# An antibody Fv against a BsuPI domain-containing protein

A site built mostly from loops, with aromatic rings set among very small residues and little charge, poses an awkward chemical problem. It offers few opportunities for salt bridges, so a binder has to cover nonpolar surface while accommodating the polar backbone beside it. The site here belonged to an intracellular proteinase inhibitor BsuPI domain-containing protein from Tumebacillus, and the sequence used may represent one domain of it.

Target: MLIVRTDKPVYHRDEIVRIQLSWTNDSEVPQEVTFASAQRFDVAVERVGQVVWQWSAGKFFAQVLSTLVIQPGDSRVFKVEWDQRGFDHQLVPLGSYAIRAWIKGTSDRGGTKIELL

Starting Fv: VH: QVQLVQSGAEVKKPGASVKVSCKASGYTFTDHAMNWVRQAPRQGLEWMGMIFPKFGYIRYAQKFKDRVTMTRDTSTSTVYMELSSLRSEDTAVYYCARTDTKKYGFAMYYWGQGTLVTVSS VL: DIVMTQTPLSLSVTPGQPASISCRSSESVVNEDGYTLLYWYLHKPGQPPQLLIYLVSNRASGVPDRFSGSGSGTDFTLKISRVEAEDVGVYYCMQDLDSIATFGGGTKVEIK

Here is the predicted structure of the unmutated complex.
């Protein structure tokens, strides 16, 4: 199960949006995930169905297989910051944004919504 | 086979701009960042910046951030570097170079042939 | 941006003798996955730069085994066990932590 939370539901321009992903094995058996690269997760920020920013953009990931095992009841936490800028480093328009996150190579998805004022 | 082919040599006057192109082939263009690196006669190699073609995401070296613009055209698999407010110190050979993420651990293994830009009055 | 400092600025080497080039980074170049993002390039006149060593100590394809890299923390070394005429050029260390690359100032290697 993947839960996505932000430090606030509403932000003023130029504030840092702090995003936390909590990936929990809520089953009774160990979960084993094989990743195609060093990338474990991603986060996209969307406006009107269009991606305006993605965490993995501008990052290098080694193209090696890796495996992660999460025991029942254990979690992995990932922290992401967004400065409200798009791919061109310009501030995005004010309004409503969806934040979507996923664990690479799995069906685990999560999301939340924020407002930029 | 990976190839990076750059535009031809340029002669410019001080204060002008130059735009150098780098056409990529032999790989999936959007999967790899493209760097720009220059070598001036009395200076070493200088990394100017890079572009990640999928979203057009850019990183600039602090030295060049106010004068450089990097763009790409995914339909032609081409990246561009534009340097403005040219000075004589900008006389250099300009290279595009692809970041490797598979074999060479984020190194620049594939390079273009270089483009000489001469800035003179 | 991380500063890369190379020493010496130049070397004049008798053919067949060893050469050693030092590189120091102003801060750690280790990424979140534990990779040390340190590279060595050779730039010969009239040619593009050539990758020699990646991730501190791994030789790129086609690079002779007389080239070796080592180091940890912020201190790194490139060694040429026996310098040959084809090794003439300017050697650069480079790092690219957080997708921001910086080169060292270069070390010119010449034959006596």
């Amino acid at each position: 199960m993947l839960i996505v939370r932000t430090d606030k539901p509403v932000y003023h321009r130029d504030e840092i949006v702090r995003i936390q992903l909590s990936w929990t094995n809520d089953s009774e058996v160990p979960q084993e995930v094989t990743f195609a690269s060093a990338q474990r997760f991603d986060v996209a920020v969307e406006r009107v169905g269009q991606v305006v920013w993605q965490w993995s953009a501008g990052k290098f990931f080694a193209q090696v297989l890796s495996t992660l095992v999460i025991q029942p009841g254990d979690s992995r936490v990932f922290k992401v910051e967004w400065d409200q800028r798009g791919f061109d480093h310009q501030l995005v328009p004010l309004g409503s944004y969806a934040i979507r996150a996923w664990i690479k190579g799995t069906s685990d998805r999560g999301g939340t919504k924020i407002e930029l004022l | 086979q990976v190839q990076l082919v750059q535009s031809g040599a340029e002669v410019k006057k001080p204060g002008a701009s130059v735009k150098v192109s780098c056409k990529a082939s032999g790989y999936t263009f959007t999967d790899h960042a493209m760097n720009w690196v220059r070598q001036a006669p009395r200076q070493g190699l200088e990394w100017m910046g890079m572009i990640f073609p999928k979203f057009g995401y850019i990183r600039y070296a602090q030295k060049f951030k106010d004068r450089v613009t990097m763009t790409r055209d995914t339909s032609t698999s081409t990246v561009y570097m534009e340097l403005s407010s040219l000075r004589s110190e900008d006389t250099a050979v300009y290279y595009c170079a692809r970041t490797d993420t598979k074999k060479y651990g984020f190194a620049m293994y594939y390079w273009g042939q270089g483009t000489l830009v001469t800035v003179s009055s | 941006d991380i500063v890369m400092t190379q020493t010496p600025l130049s070397l004049s080497v008798t053919p067949g003798q060893p050469a050693s080039i030092s590189c120091r980074s102003s801060e750690s170049v280790v990424n979140e996955d534990g990779y040390t993002l340190l590279y060595w390039y050779l730039h010969k006149p009239g040619q593009p730069p050539q990758l020699l060593i990646y991730l501190v100590s791994n030789r790129a394809s086609g690079v002779p085994d007389r080239f070796s890299g080592s180091g940890s923390g912020t201190d790194f070394t490139l060694k040429i066990s026996r310098v040959e005429a084809e090794d003439v050029g300017v050697y650069y260390c480079m790092q690219d932590l957080d997708s921001i690359a910086t080169f060292g100032g270069g070390t010119k290697v010449e034959i006596k």

Numbering is sequential along each chain and follows no antibody scheme. Binding was never measured; all structures and outcomes described here were computed predictions.

The site comprised the target loop from A57 to V64, with Q54, F87 and H89 alongside. In the starting model, target F60 was surrounded by heavy-chain M50, F52, T99 and F106 and light-chain D96 and S99, while CDR-H2 also reached target Q54, F87 and H89. Each mutant was made from, and compared with, the best design up to that point, called the working design.

## CDR-H2 beside target F87 and H89

The first mutant combined heavy-chain Y57S and I58T, which greatly weakened predicted affinity. Y57 had lain against target A57, G58, F87 and H89, while I58 touched H89 and hydrogen-bonded to it through the backbone. The mutant could not be placed reliably on the target. Serine cannot span the surface of a tyrosine ring, a plausible cause, although the two substitutions were not separated.

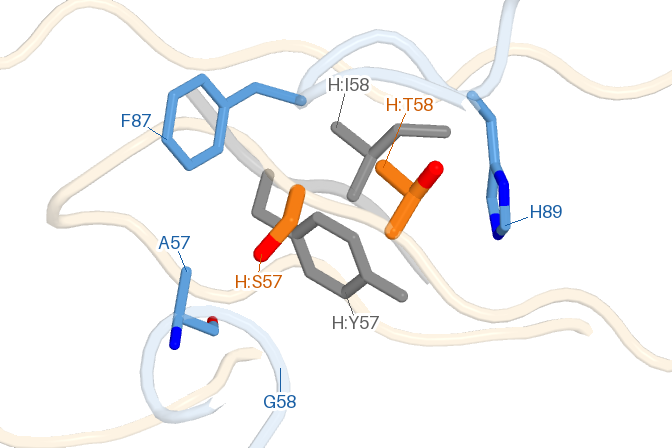
Heavy-chain Y57S and I58T near target A57, G58, F87 and H89, with old side chains in gray, new ones in orange and target residues in blue. Here and below, any dashes link polar atoms that lie close in one sampled model; the discussion ignores those that don't recur across predictions.

## CDR-H3 and CDR-L3 around target F60

Should heavy-chain F106G be adopted, the model indicated, the target would be held far more weakly. The CDR-H3 ring had covered target F60, F61 and A62, and no dependable binding mode emerged without it. Glycine removes the side chain and loosens the backbone, either of which could have contributed.

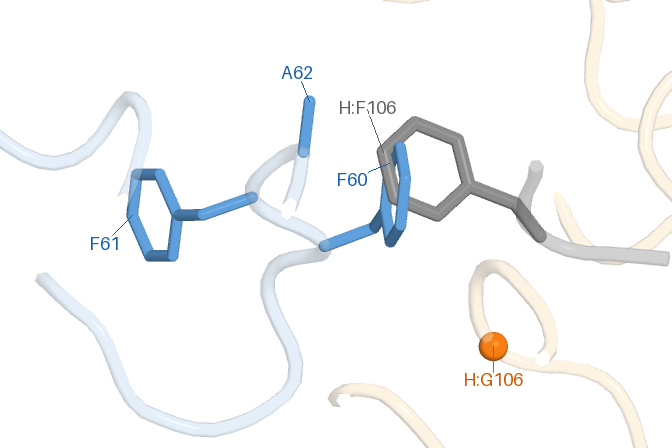
Heavy-chain F106G beside target F60, F61 and A62.

Assuming the binder acquired heavy-chain T101K and F106P with light-chain D96G, the complex was expected to be much less stable. T101 had shared a backbone hydrogen bond with target Q63, and both F106 and D96 had touched target F60. The new arrangement was too uncertain to interpret, but losing the F106 ring again may have been sufficient.

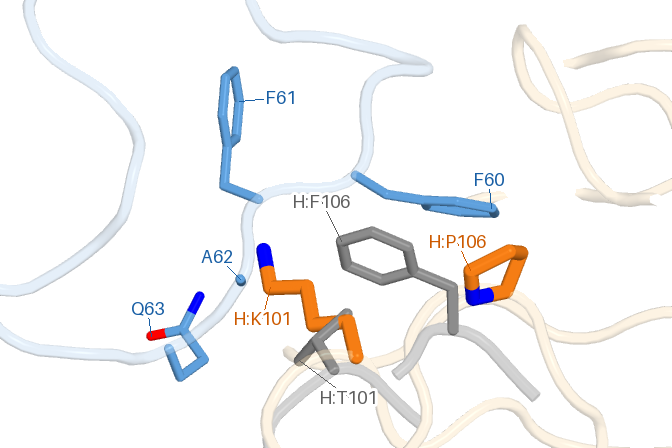
Heavy-chain F106P and T101K, laid onto the earlier design's pose, with target F60, F61, A62 and Q63.

For light-chain D96L, the prediction amounted to an improvement. Leucine touched target F60 as aspartate had, and heavy-chain A33 now met that ring too, although heavy-chain T101 lost its hydrogen bond to target Q63 and heavy-chain K102 its contact there. A carboxylate is costly to bury against a phenyl ring, so a nonpolar side chain of similar shape probably suited this CDR-L3 position better. D96L entered the working design.

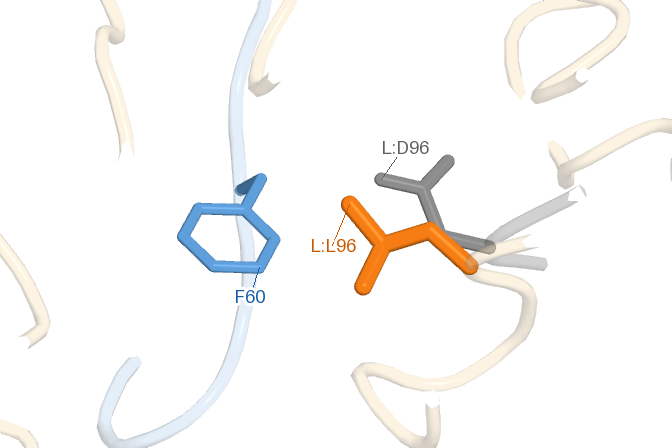
Light-chain D96L beside target F60.

## The flanks of the target loop

Heavy-chain F52N with T101V made the Fv bind far worse in the model. In CDR-H2, F52 had rested on target G58 and F60, whereas asparagine hydrogen-bonded to the backbone of target A57. T101 had only grazed target F60 and Q63, while valine lay against Q63 and restored the backbone hydrogen bond. Other contacts were gained nearby, which suggested that the lost aromatic packing outweighed all these additions.

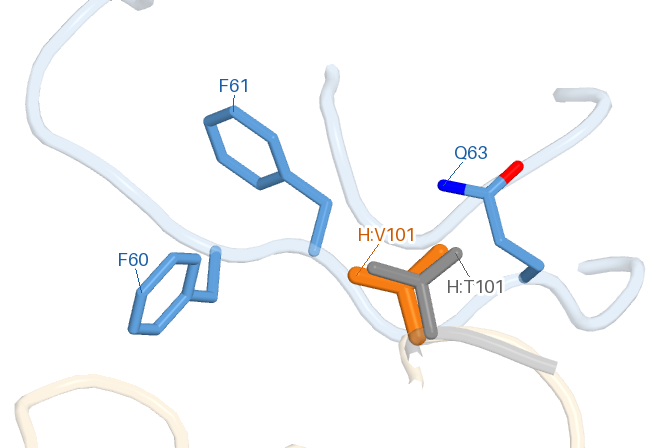
Heavy-chain T101V with target F60, F61 and Q63.

Heavy-chain G56Y and T101W together sharply weakened predicted affinity. Both original residues had been peripheral, G56 just reaching target F87 and T101 skimming target F60 and Q63. The model found no convincing placement for the mutant. The large rings may not have fitted, or CDR-H2 may have needed glycine to turn.

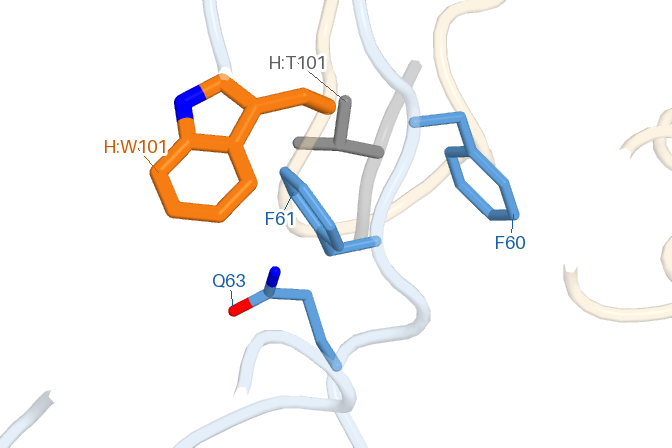
Heavy-chain T101W with target F60, F61 and Q63.

Were heavy-chain A33L and F55L adopted with light-chain Y35F, the target was expected to be held much more weakly. A33 had contacted target F60, F55 had covered target Q54 and F87, and Y35 had met target A62. With no trustworthy structure for the mutant, crowding at position 33, a lost ring at 55 and a lost hydroxyl at 35 all remained possible causes.

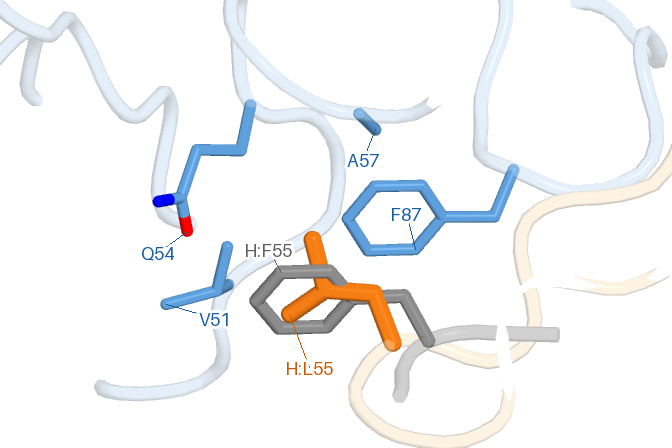
Heavy-chain F55L among target V51, Q54, A57 and F87.

With heavy-chain F52E and Y57L, the complex was predicted to be far less stable. Between them, the two rings had covered target A57, G58, F60, F87 and H89, and the mutant's position on the target was left unresolved. Glutamate would bring charge to a nonpolar contact, and leucine offers less flat surface than tyrosine, so both were plausible liabilities.

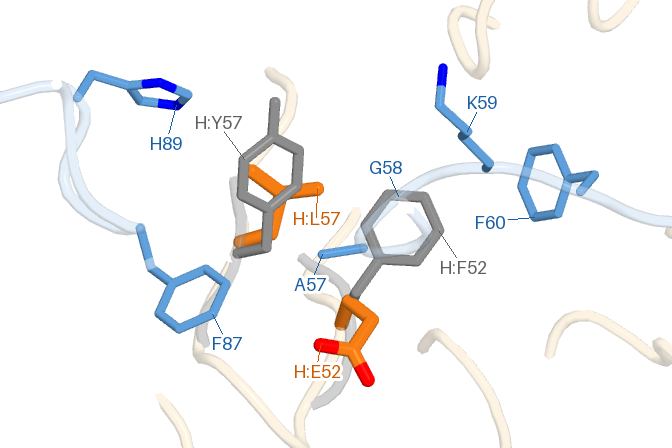
Heavy-chain Y57L and F52E with target A57, G58, K59, F60, F87 and H89.

The computed result for heavy-chain I58V with F106N was a setback. Valine preserved the backbone hydrogen bond to target H89. Asparagine, however, touched only target F60, where phenylalanine had also reached F61 and A62. That smaller footprint was the likelier cause, consistent with the glycine and proline mutants at position 106.

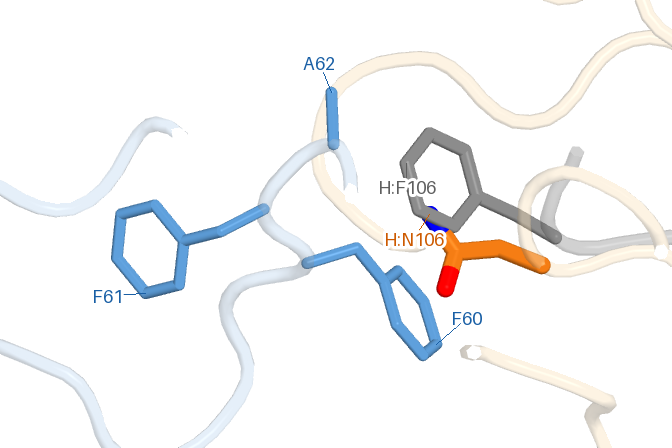
Heavy-chain F106N beside target F60, F61 and A62.

Heavy-chain F52W and I58A with light-chain Y35N made little difference to predicted binding. Tryptophan kept the packing on target G58 and F60 and added a hydrogen bond to the backbone of target K59. Alanine retained the backbone bond to target H89, while N35 lost the contact with target A62. Gains and losses may have cancelled, and none of these substitutions was carried forward.

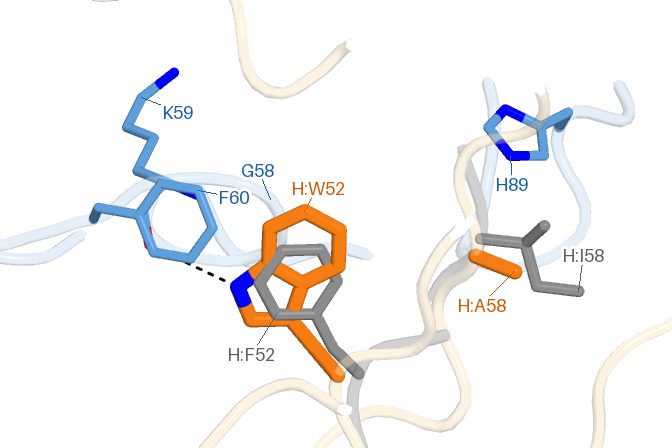
Heavy-chain F52W and I58A with target G58, K59, F60 and H89.

## Both chains at target K59 and F60

Heavy-chain T99L with light-chain S99Y improved predicted affinity. Leucine kept threonine's contact with target F60 but offered a wholly nonpolar surface. Tyrosine exchanged serine's hydrogen bond to the target G58 backbone for packing against K59 and F60. Heavy-chain F52 also gained target A57 and K59, and heavy-chain F55 gained A57, though heavy-chain A33 left F60. Fuller burial of the loop probably helped, and both substitutions joined the working design.

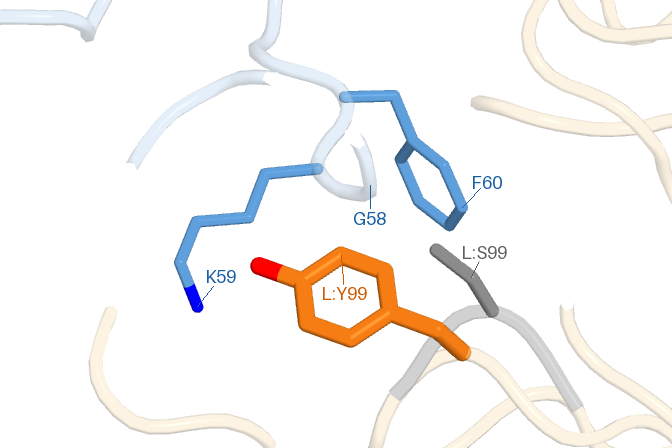
Light-chain S99Y with target G58, K59 and F60.

Should heavy-chain F52W and I58R be adopted with light-chain Y99S, the prediction was a far weaker hold on the target. Serine regained its bond to target G58 but left K59, and tryptophan covered only G58 and F60, giving up A57 and K59. R58 kept the backbone bond to target H89, while neighbouring heavy-chain R59 lost its packing and hydrogen bond at target G58. Since F52W had appeared in a neutral mutant, suspicion fell more on the lost tyrosine or the new arginine.

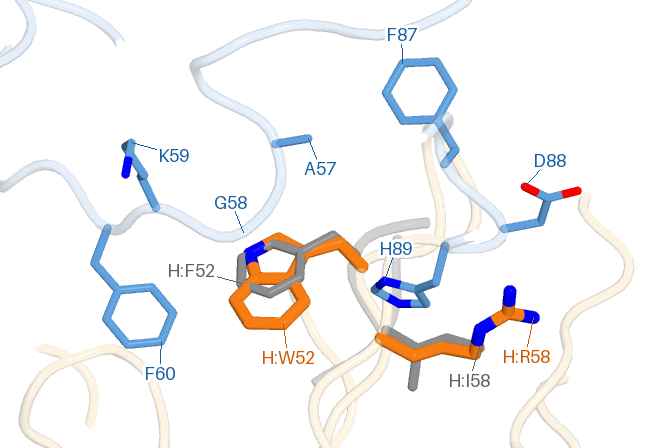
Heavy-chain F52W and I58R with target A57 to F60, F87, D88 and H89.

## CDR-H3 and the light chain along the target loop

Assuming the binder acquired heavy-chain T101V and light-chain Y99S, the modelled complex became less stable. T101 had by then recovered its backbone bond to target Q63, and valine kept it while adding packing there. Serine bonded to the target G58 backbone but gave up K59 and F60, and heavy-chain R59 again disengaged from G58. The contacts pointed to Y99S as the probable cost.

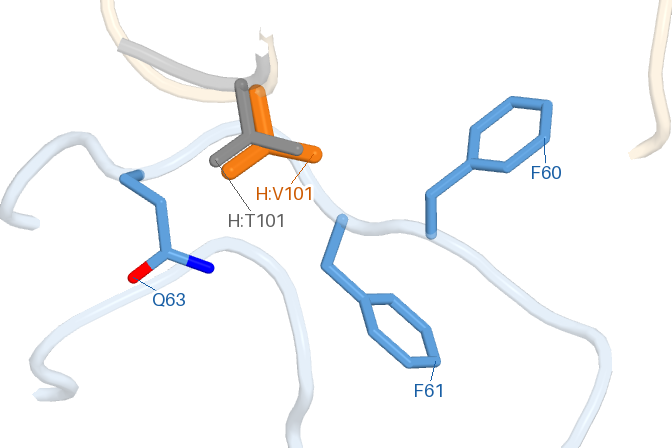
Heavy-chain T101V beside target F60, F61 and Q63.

Heavy-chain H32D and T101V with light-chain N31F added up to a predicted improvement. In CDR-L1, N31 had made no persistent contact, whereas phenylalanine reached target F60. Nearby, light-chain D33 gained target A62 and V64, and light-chain Y35 bonded to the target Q63 backbone. V101 touched Q63 without threonine's backbone bond, and position 32 made no stable contact in either form. Heavy-chain M50 lost target F60, and heavy-chain F106 lost A62. The new ring was an attractive explanation but was never tested alone. All three substitutions entered the working design.

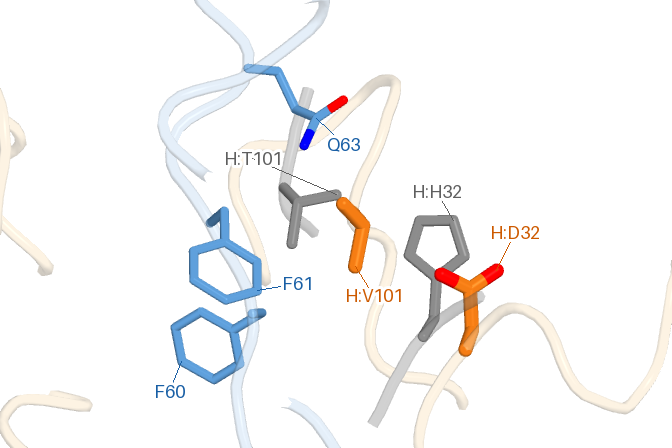
Heavy-chain T101V and H32D with target F60, F61 and Q63.

Light-chain Y99S on its own made the Fv bind far worse in the prediction. Serine still touched target F60 and bonded to the G58 backbone, but no longer reached K59. Heavy-chain F52 also lost target K59, heavy-chain F55 lost A57, and heavy-chain R59 lost its bond to G58. This mutant isolated the value of the tyrosine, which seemed both to cover the target loop and to help seat CDR-H2. Y99 was retained.

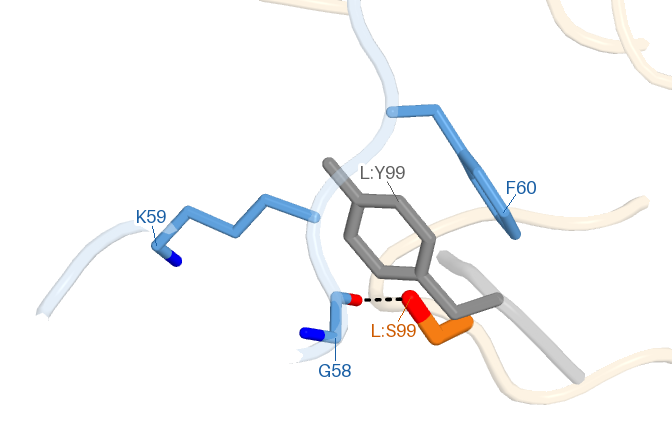
Light-chain Y99S with target G58, K59 and F60.

## The interface as a whole

The best design carried heavy-chain H32D, T99L and T101V with light-chain N31F, D96L and S99Y. It was predicted to bind far better than the starting Fv, and its interface was modelled with confidence.

Final Fv: VH: QVQLVQSGAEVKKPGASVKVSCKASGYTFTDDAMNWVRQAPRQGLEWMGMIFPKFGYIRYAQKFKDRVTMTRDTSTSTVYMELSSLRSEDTAVYYCARLDVKKYGFAMYYWGQGTLVTVSS VL: DIVMTQTPLSLSVTPGQPASISCRSSESVVFEDGYTLLYWYLHKPGQPPQLLIYLVSNRASGVPDRFSGSGSGTDFTLKISRVEAEDVGVYYCMQLLDYIATFGGGTKVEIK

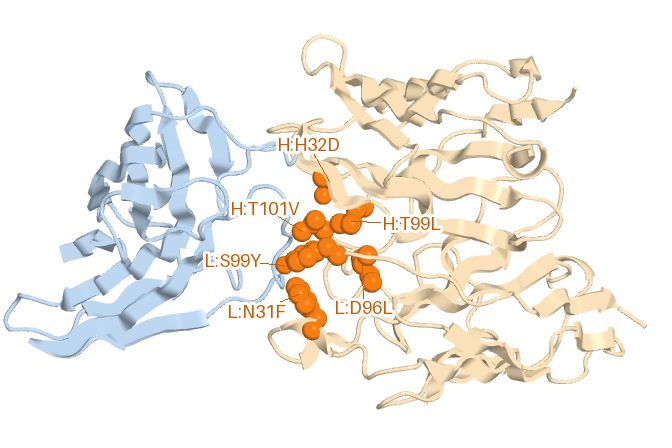
The final complex, with the target in pale blue, the binder in pale orange and side chains that differ from the start as orange spheres.

The predictions favored a nonpolar enclosure for target F60, formed by aromatic rings at heavy-chain 52 and 106 and light-chain 31 and 99, with leucines at heavy-chain 99 and light-chain 96. Single substitutions supported heavy-chain F106 and light-chain L96 and Y99 directly, while the rest were inferred from combinations. Beside this enclosure, the favored designs kept rings at heavy-chain 55 and 57 over target Q54, A57, F87 and H89. Heavy-chain 58 bonded to target H89 through its backbone with several different side chains, and heavy-chain 101 accommodated a compact threonine or valine near target Q63.

The predictions argued against replacing the central rings with small, polar or charged residues, leaving a carboxylate against target F60, or trading broad packing for a lone hydrogen bond. Mutants that added bulk at heavy-chain 33, 56 or 101 also fared poorly, although none of those substitutions was tested alone.